Researcher: The target is Cupin.

Target sequence: MKAMSTETASLQKRSFNQPDEVRAAGSNGEGRIVGLHGVNFAQVSLQPGWKWSESVKPIAKTDSCQAAHHGVVVSGRLHTVMNDGTQEELGAGDIYYIAPGHDAWVVGNEAYVAVDIVADDKWAKPA

Starting binder sequence: MSLREREEEIRDLVYDIARELRRRGQYEQGEYMERKGKRFSRGIERNAVDPHFLADYYFAAEMVAEKAPPEQIERLKRLVEELIDAL

Predicted starting complex, target first:
């Protein structure tokens, strides 16, 4: 059976259980990336105890996380601190934008799950 | 060795790991690593290979480590760490 292009179908469904790509965020976090109709989505899953400066920074060795995030929290809580000191704690139902230049950590004993919109068609140079 | 040559060495090793995973019948993990190789190639072309980009490959090595040759995995981790340190 020949696969039909999903970009032209009037109704399309995909699942994060069959992702196009998985990007690890340390040993205790991941993003599952799925493309659908020209938009890339990531399901972000971060375990209790996850903190960017502890889980990712030792390998990446940048002073802070340089990824930008737009999305919505599904469950759990994430505390975010920007390099300029601005802070916010995100929880279920919150919609967010997080600029480059931050640290973040999971609050409590529940895993943090969120869905990001990823601008994957931009293979742009770093800022 | 130039930064570009280091980038190319990492890319080639990622493809080698993908090929070995397929030889071992690990087709899902092989496809995963091949996609990682293609992403690396685009990163080189766009001059976008930075420490954040490279860290994904360290963690990708860990993700497939149980199915891939240990020596390839340890080499990939080392090359990635060394390039991050050089940037």
């Amino acid at each position: 059976m020949k696969a039909m292009s999903t970009e032209t179908a009037s109704l399309q469904k995909r699942s994060f259980n069959q992702p196009d790509e998985v990007r690890a965020a340390g040993s205790n976090g991941e993003g599952r990336i799925v493309g659908l109709h020209g938009v890339n989505f990531a399901q972000v899953s971060l375990q209790p105890g996850w903190k960017w400066s502890e889980s990712v920074k030792p390998i990446a060795k940048t002073d802070s996380c340089q990824a930008a995030h737009h999305g919505v929290v599904v469950s759990g809580r994430l505390h975010t601190v920007m390099n300029d000191g601005t802070q916010e704690e995100l929880g279920a139902g919150d919609i967010y934008y997080i600029a480059p230049g931050h640290d973040a950590w999971v609050v409590g004993n529940e895993a943090y799950v969120a869905v990001d919109i990823v601008a994957d068609d931009k293979w742009a140079k770093p800022a | 060795m130039s930064l570009r040559e280091r980038e190319e060495e990492i890319r080639d090793l990622v493809y080698d790991i993908a090929r070995e995973l397929r030889r071992r019948g690990q087709y899902e993990q092989g496809e995963y690593m091949e996609r990682k190789g293609k992403r690396f190639s685009r990163g080189i072309e766009r001059n976008a290979v930075d420490p954040h980009f490279l860290a994904d490959y360290y963690f990708a090595a860990e993700m497939v480590a149980e199915k891939a040759p240990p020596e390839q995995i340890e080499r990939l981790k080392r090359l990635v760490e060394e390039l991050i340190d050089a940037l």

Modeller: The structures are predicted and every outcome comes from scoring their interfaces, so nothing here is measured.

Researcher: What does Arg42→Trp, in the binder's second helix, do?

Modeller: It is inferior by the score to the starting design, which remains the template, the design that further swaps build on. Neither sequence is placed on the target with confidence, so contacts cannot explain the difference.

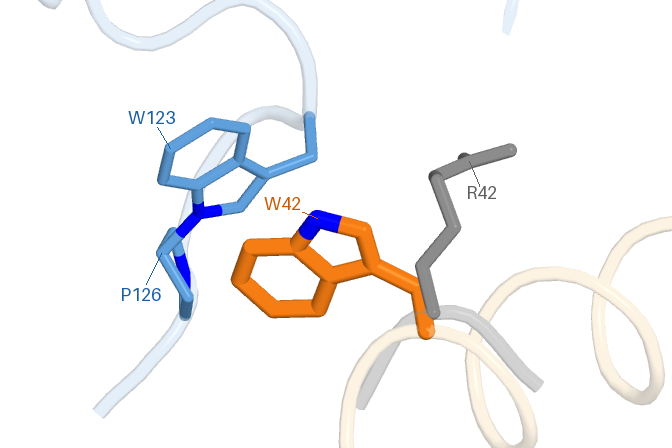
The binder's Arg42→Trp swap, with the old side chain in gray, the new one in orange, and target Trp123 and Pro126 in blue. Each close-up shows one of several predicted models, with close polar atoms joined by dashes; only those that persist from model to model count as bonds in the text.

Researcher: And Phe59→Ala, in the third helix?

Modeller: That variant is also inferior by the score. An aromatic side chain shrinks to a methyl group, but with no reliable docking before or after, no particular lost contact can be blamed.

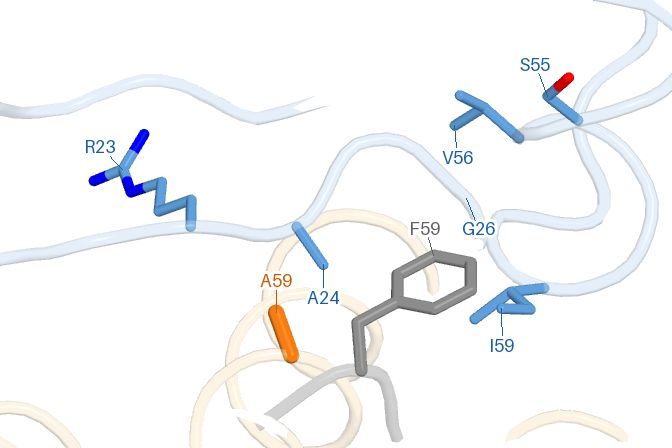
Phe59→Ala on the binder, with target Ala24, Gly26, Val56 and Ile59.

Researcher: How does Arg35→Ser, in the second helix, fare?

Modeller: It is about level with the template by the score and is not kept. Trading a long, positive side chain for a small polar one leaves the binder's placement unresolved.

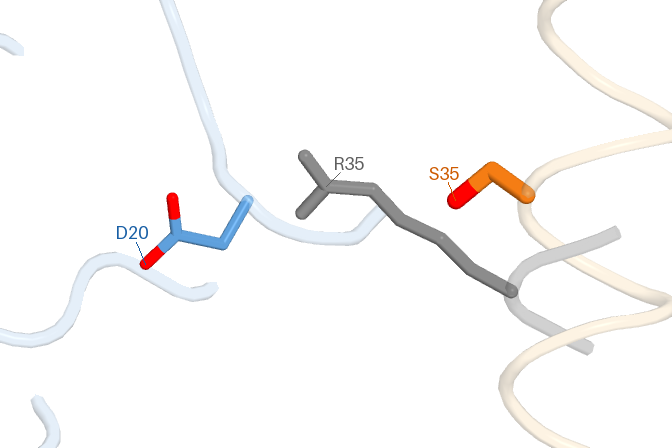
Arg35→Ser on the binder, with target Asp20.

Researcher: What about His52→Gln, in the third helix?

Modeller: This variant is superior by the score and becomes the template. With histidine the docking is uncertain, whereas now there is a defined interface. Binder Gln52 lies against target Trp52 and Cys65 and hydrogen-bonds to the backbone of target Gln66. Its flexible side chain ends in an amide that can both donate and accept hydrogen bonds, and it may reach that backbone more readily than a histidine ring.

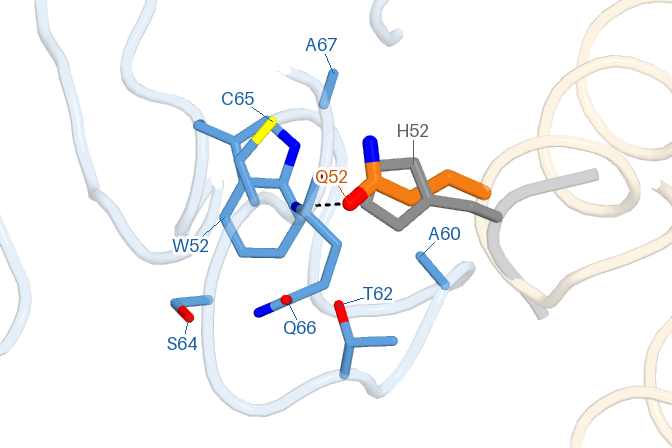
His52→Gln on the binder, with target Trp52, Cys65 and Gln66.

Researcher: On that template, what comes of Arg35→Trp?

Modeller: By the score it is inferior, so arginine stays. Binder Arg35 rests against target Asp20 and hydrogen-bonds to the backbone of target Pro19 and Asp20. With tryptophan, the placement becomes uncertain again. A rigid, neutral ring is probably a poor substitute for a flexible, positive hydrogen-bond donor beside this acidic stretch.

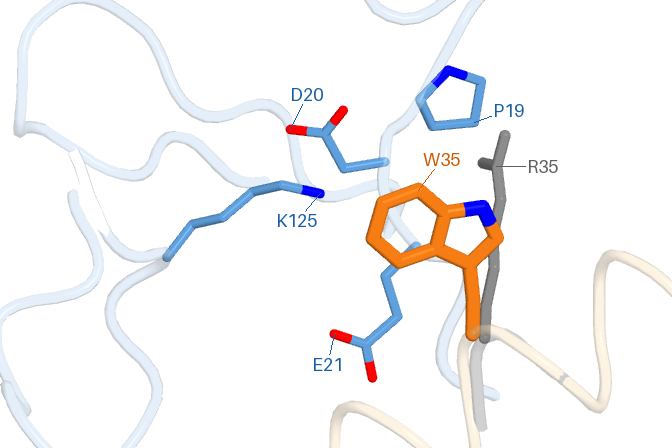
Arg35→Trp on the binder, with target Pro19, Asp20 and Glu21.

Researcher: And Tyr32→Asn, a turn earlier in the same helix?

Modeller: It is superior by the score and is carried forward. The tyrosine only grazes target Val22, while asparagine hydrogen-bonds to that residue's backbone. A short polar group seems to suit this target strand.

Other contacts shift too. Binder Lys36 meets target Glu21, and binder Met63 meets target Ala24. Meanwhile, target Glu21 loses its contact with binder Arg39 and its salt bridge to binder Arg42, and binder Asp56 gives up a hydrogen bond to the backbone of target Ala24. The gain may reflect this whole rearrangement.

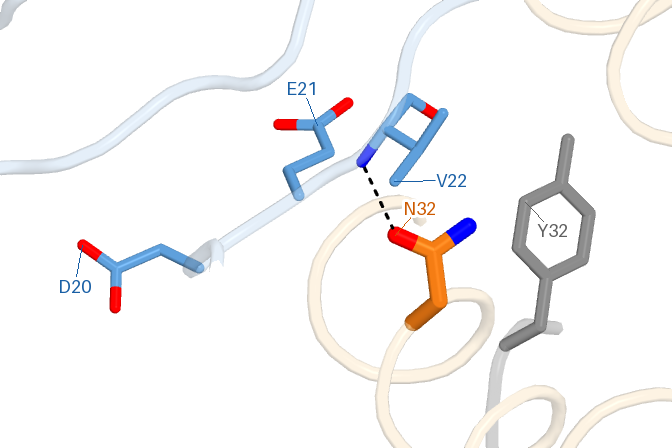
Tyr32→Asn on the binder, with target Asp20, Glu21 and Val22.

Researcher: What happens with Arg42→Trp + Pro51→Arg, in the second and third helices?

Modeller: The pair is far superior by the score, and both swaps enter the template. Binder Arg42 has no stable partner by now, but tryptophan there lies against target Asp121 and Lys122. Binder Pro51 only brushes target Ala60 and Thr62, whereas arginine settles against Thr62. Binder Asn32 also picks up contact with target Glu21.

Better packing at two separate patches could explain the gain, but neither swap can take the credit alone. Arg42→Trp by itself is inferior on the starting design, so its value may depend on context.

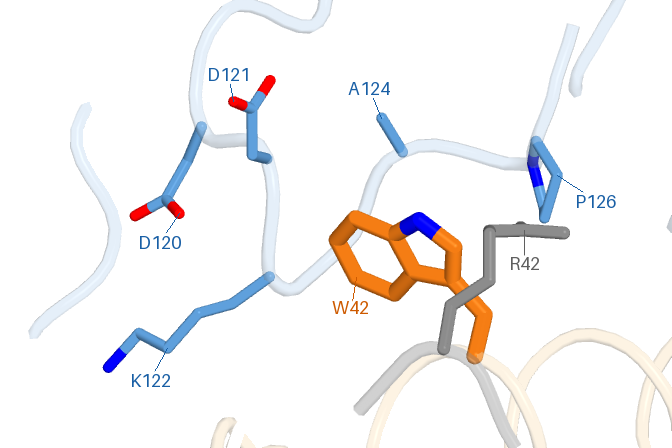
Arg42→Trp on the binder, with target Asp121, Lys122 and Pro126.

Researcher: How about Arg39→Met + Ala48→Asp, in the second helix and the loop after it?

Modeller: Together they are far inferior by the score and are dropped. Binder Arg39 touches target Arg23 and Trp123, putting two positive charges close together. Methionine removes that pairing but keeps only the Trp123 contact. Binder Ala48 sits against target Lys122, which aspartate hardly reaches despite its opposite charge.

Binder Asn32 also loses its packing against target Val22, binder Lys36 its hydrogen bond to that residue's backbone, and binder Trp42 its contact with target Asp121. These losses may outweigh better charge matching, though either swap could be responsible.

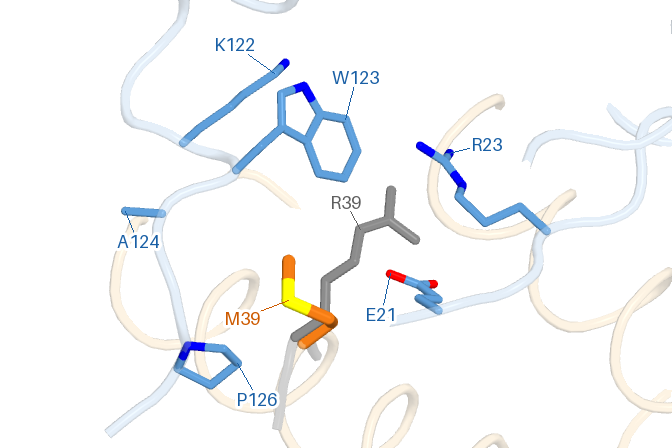
Arg39→Met on the binder, with target Glu21, Arg23 and Trp123.

Researcher: What does Arg51→Ile give?

Modeller: A variant far inferior by the score. Binder Arg51 leans on target Thr62, but with isoleucine the complex has no dependable arrangement. A branched, nonpolar side chain may be ill suited to this polar target loop.

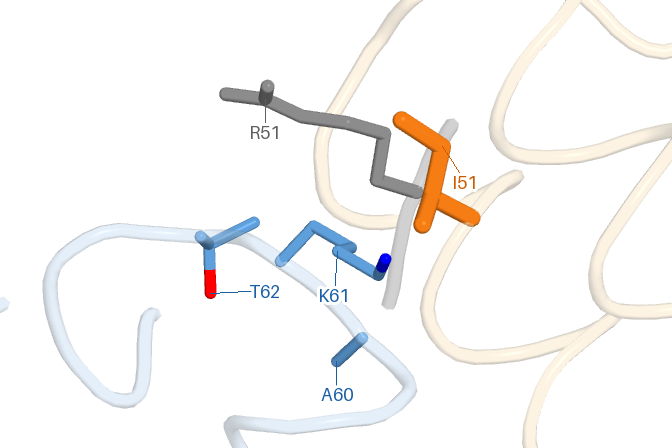
Arg51→Ile on the binder, with target Ala60, Lys61 and Thr62.

Researcher: And Ala55→Val, further along the third helix?

Modeller: By the score it is far inferior, so alanine remains. Both residues touch target Ile59 and Ala60. With valine, however, binder Asn32, Trp42 and Gln52 lose their packing against target Val22, Asp121 and Cys65, respectively. The space is probably tight enough that extra methyl groups wedge the surfaces apart.

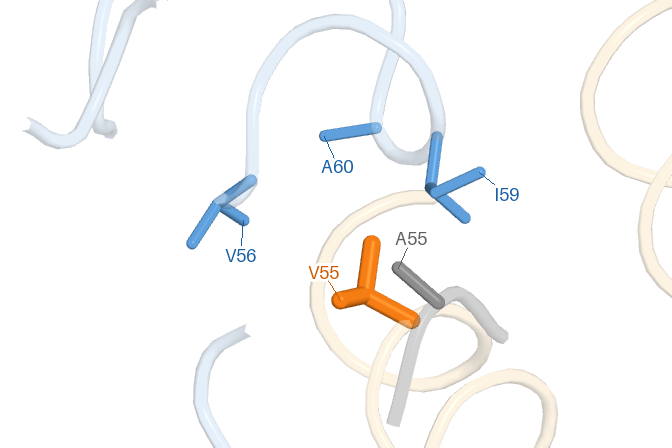
Ala55→Val on the binder, with target Val56, Ile59 and Ala60.

Researcher: How does Arg51→Asn compare?

Modeller: It roughly ties by the score, and the template keeps arginine. Asparagine preserves the contact with target Thr62 and adds a hydrogen bond to the backbone of target Ala60, while binder Arg46 gains a salt bridge to target Asp121. Against that, binder Asn32 and Ala55 lose their packing with target Val22 and Ile59, respectively. The gains and losses appear to cancel, suggesting that position 51 does not need a positive charge.

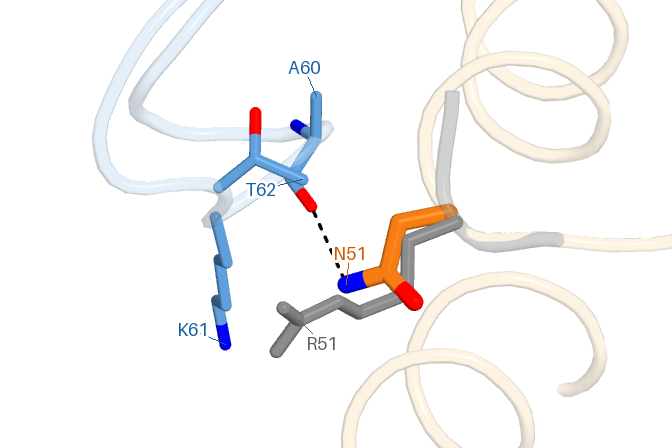
Arg51→Asn on the binder, with target Ala60, Lys61 and Thr62.

Researcher: What about Trp42→Arg + Gln52→Leu?

Modeller: That combination is far inferior by the score. Arginine finds no lasting partner where tryptophan meets target Asp121 and Lys122. Leucine touches target Ala67 in place of Cys65 and Gln66, and its side chain cannot make glutamine's hydrogen bond. Binder Asn32 also stops packing against target Glu21 and Val22. Both sites lose contacts, so the cost cannot be assigned to one swap.

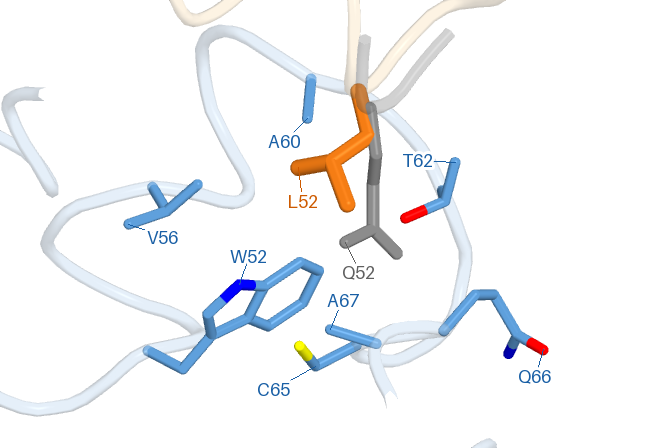
Gln52→Leu on the binder, with target Cys65, Gln66 and Ala67.

Researcher: And Gln52→Ala + Tyr58→Phe, both in the third helix?

Modeller: This variant too is far inferior by the score, leaving the template unchanged. Alanine lacks the amide that bonds to the backbone of target Gln66, and phenylalanine removes the hydroxyl from a ring that rests on target Ile59. The variant has no trustworthy placement, and the two effects cannot be separated.

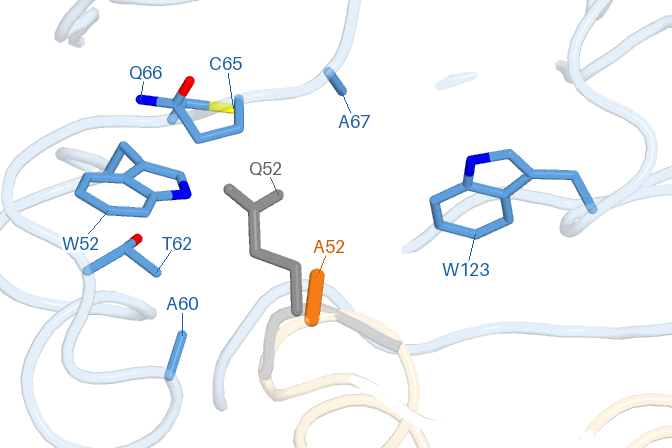
Gln52→Ala on the binder, with target Trp52, Cys65 and Gln66.

Researcher: What does Asn32→Asp do?

Modeller: It is superior by the score and becomes the template. Aspartate keeps the contact with target Glu21 and the hydrogen bond to the backbone of target Val22, though it no longer packs against Val22. Elsewhere, binder Gln52 gains a hydrogen bond to target Thr62. The local contacts do not explain why a negative charge beside a glutamate helps, but a subtle change in how the binder sits might.

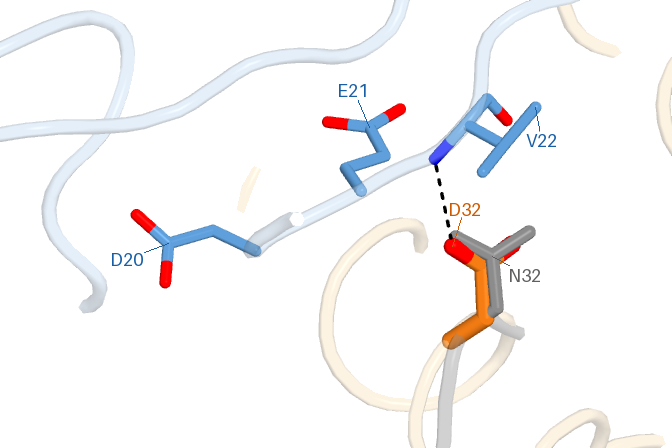
Asn32→Asp on the binder, with target Asp20, Glu21 and Val22.

Researcher: How does Gln52→Phe turn out?

Modeller: Far inferior by the score, so glutamine is retained. Binder Gln52 nestles among target Trp52, Cys65 and Gln66, hydrogen-bonding to target Thr62 and the Gln66 backbone. Phenylalanine touches target Cys65 and Ala67 but makes neither bond, and binder Ala55 loses contact with target Ile59. As a lone swap, this suggests more directly that the site favors a slender polar group over hydrophobic bulk.

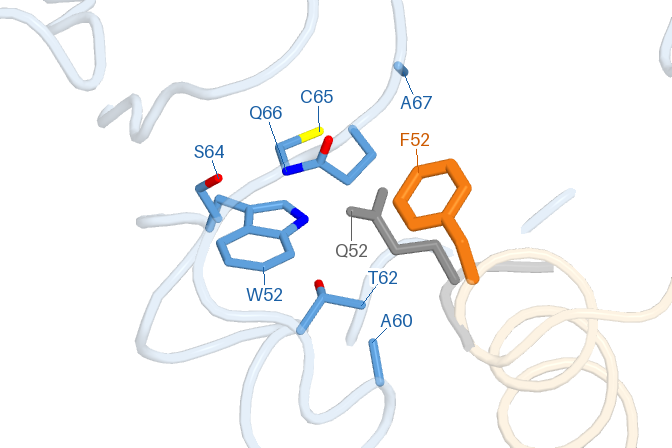
Gln52→Phe on the binder, with target Thr62, Cys65, Gln66 and Ala67.

Researcher: What about Tyr58→His?

Modeller: The variant is far inferior by the score and is set aside. Binder Tyr58 lies against target Ile59, whereas histidine holds no consistent contact, and the binder docks differently. The smaller, more polar ring probably covers that hydrophobic side chain poorly.

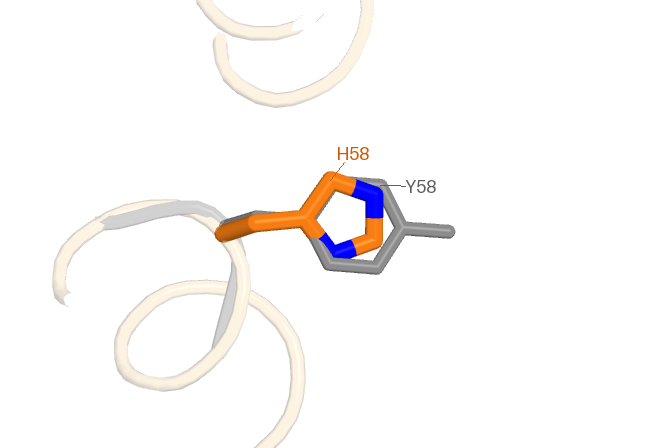
Tyr58→His, with the old binder overlaid on the new pose and no target residue near enough to draw.

Researcher: And Tyr58→Leu?

Modeller: Leucine is likewise far inferior by the score, so tyrosine stays. The contact with target Ile59 disappears with nothing stable in its place, and the binder again sits differently. Hydrophobicity alone seems insufficient, and the reach and broad face of tyrosine may be what matters.

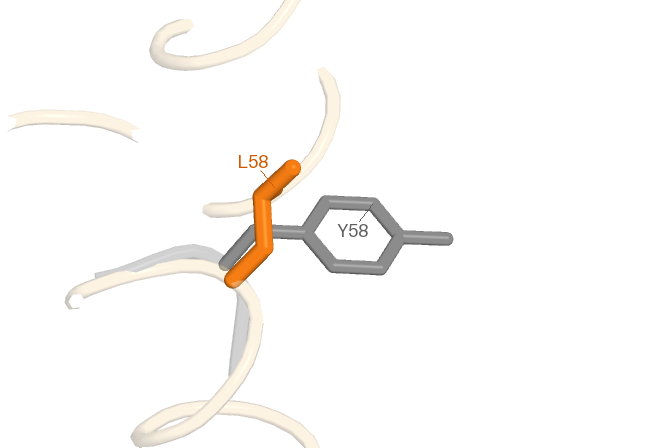
Tyr58→Leu, with the old binder superimposed on the new pose and no target residue within drawing distance.

Researcher: Which design is best overall?

Modeller: The one carrying Tyr32→Asp + Arg42→Trp + Pro51→Arg + His52→Gln relative to the start. It is far superior to the starting design by the score, and its interface is predicted with confidence.

Final binder sequence: MSLREREEEIRDLVYDIARELRRRGQYEQGEDMERKGKRFSWGIERNAVDRQFLADYYFAAEMVAEKAPPEQIERLKRLVEELIDAL

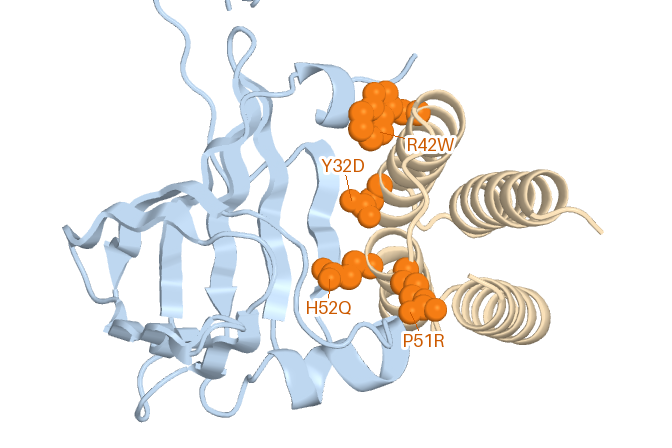
The whole final complex, with the target in pale blue, the binder in pale orange and the side chains that differ from the start as orange spheres.

Researcher: So what does this target want from a binder?

Modeller: The predictions favor two helices sharing most of the work. The binder's second helix offers polar groups to the target strand that begins at Asp20. A short hydrogen-bonding residue at binder position 32, preferably aspartate, meets the backbone of target Val22, while binder Arg35 and Lys36 form salt bridges with target Asp20 and Glu21, respectively. Binder Trp42 covers target Lys122 and Trp123, although its benefit appears only together with Arg51.

On the third helix, the predictions favor glutamine at 52 for its bonds to target Thr62 and Gln66, arginine or asparagine at 51, a small alanine at 55 and tyrosine at 58. Binder Ala55, Tyr58 and Phe59 gather around target Ile59, joined by Ile84 from the fourth helix. Binder Met63 lies on target Val22 and Ala24, and binder Asp85 pairs with target Lys61, though no variant tests positions 63, 84 or 85.

The predictions disfavor tryptophan at binder position 35, isoleucine at 51, phenylalanine at 52, valine at 55, and histidine or leucine at 58. They also caution against matching charges near target Arg23 and Lys122 at the expense of packing. Overall, they favor polar side chains that reach the target's backbone, with a close hydrophobic fit around target Ile59.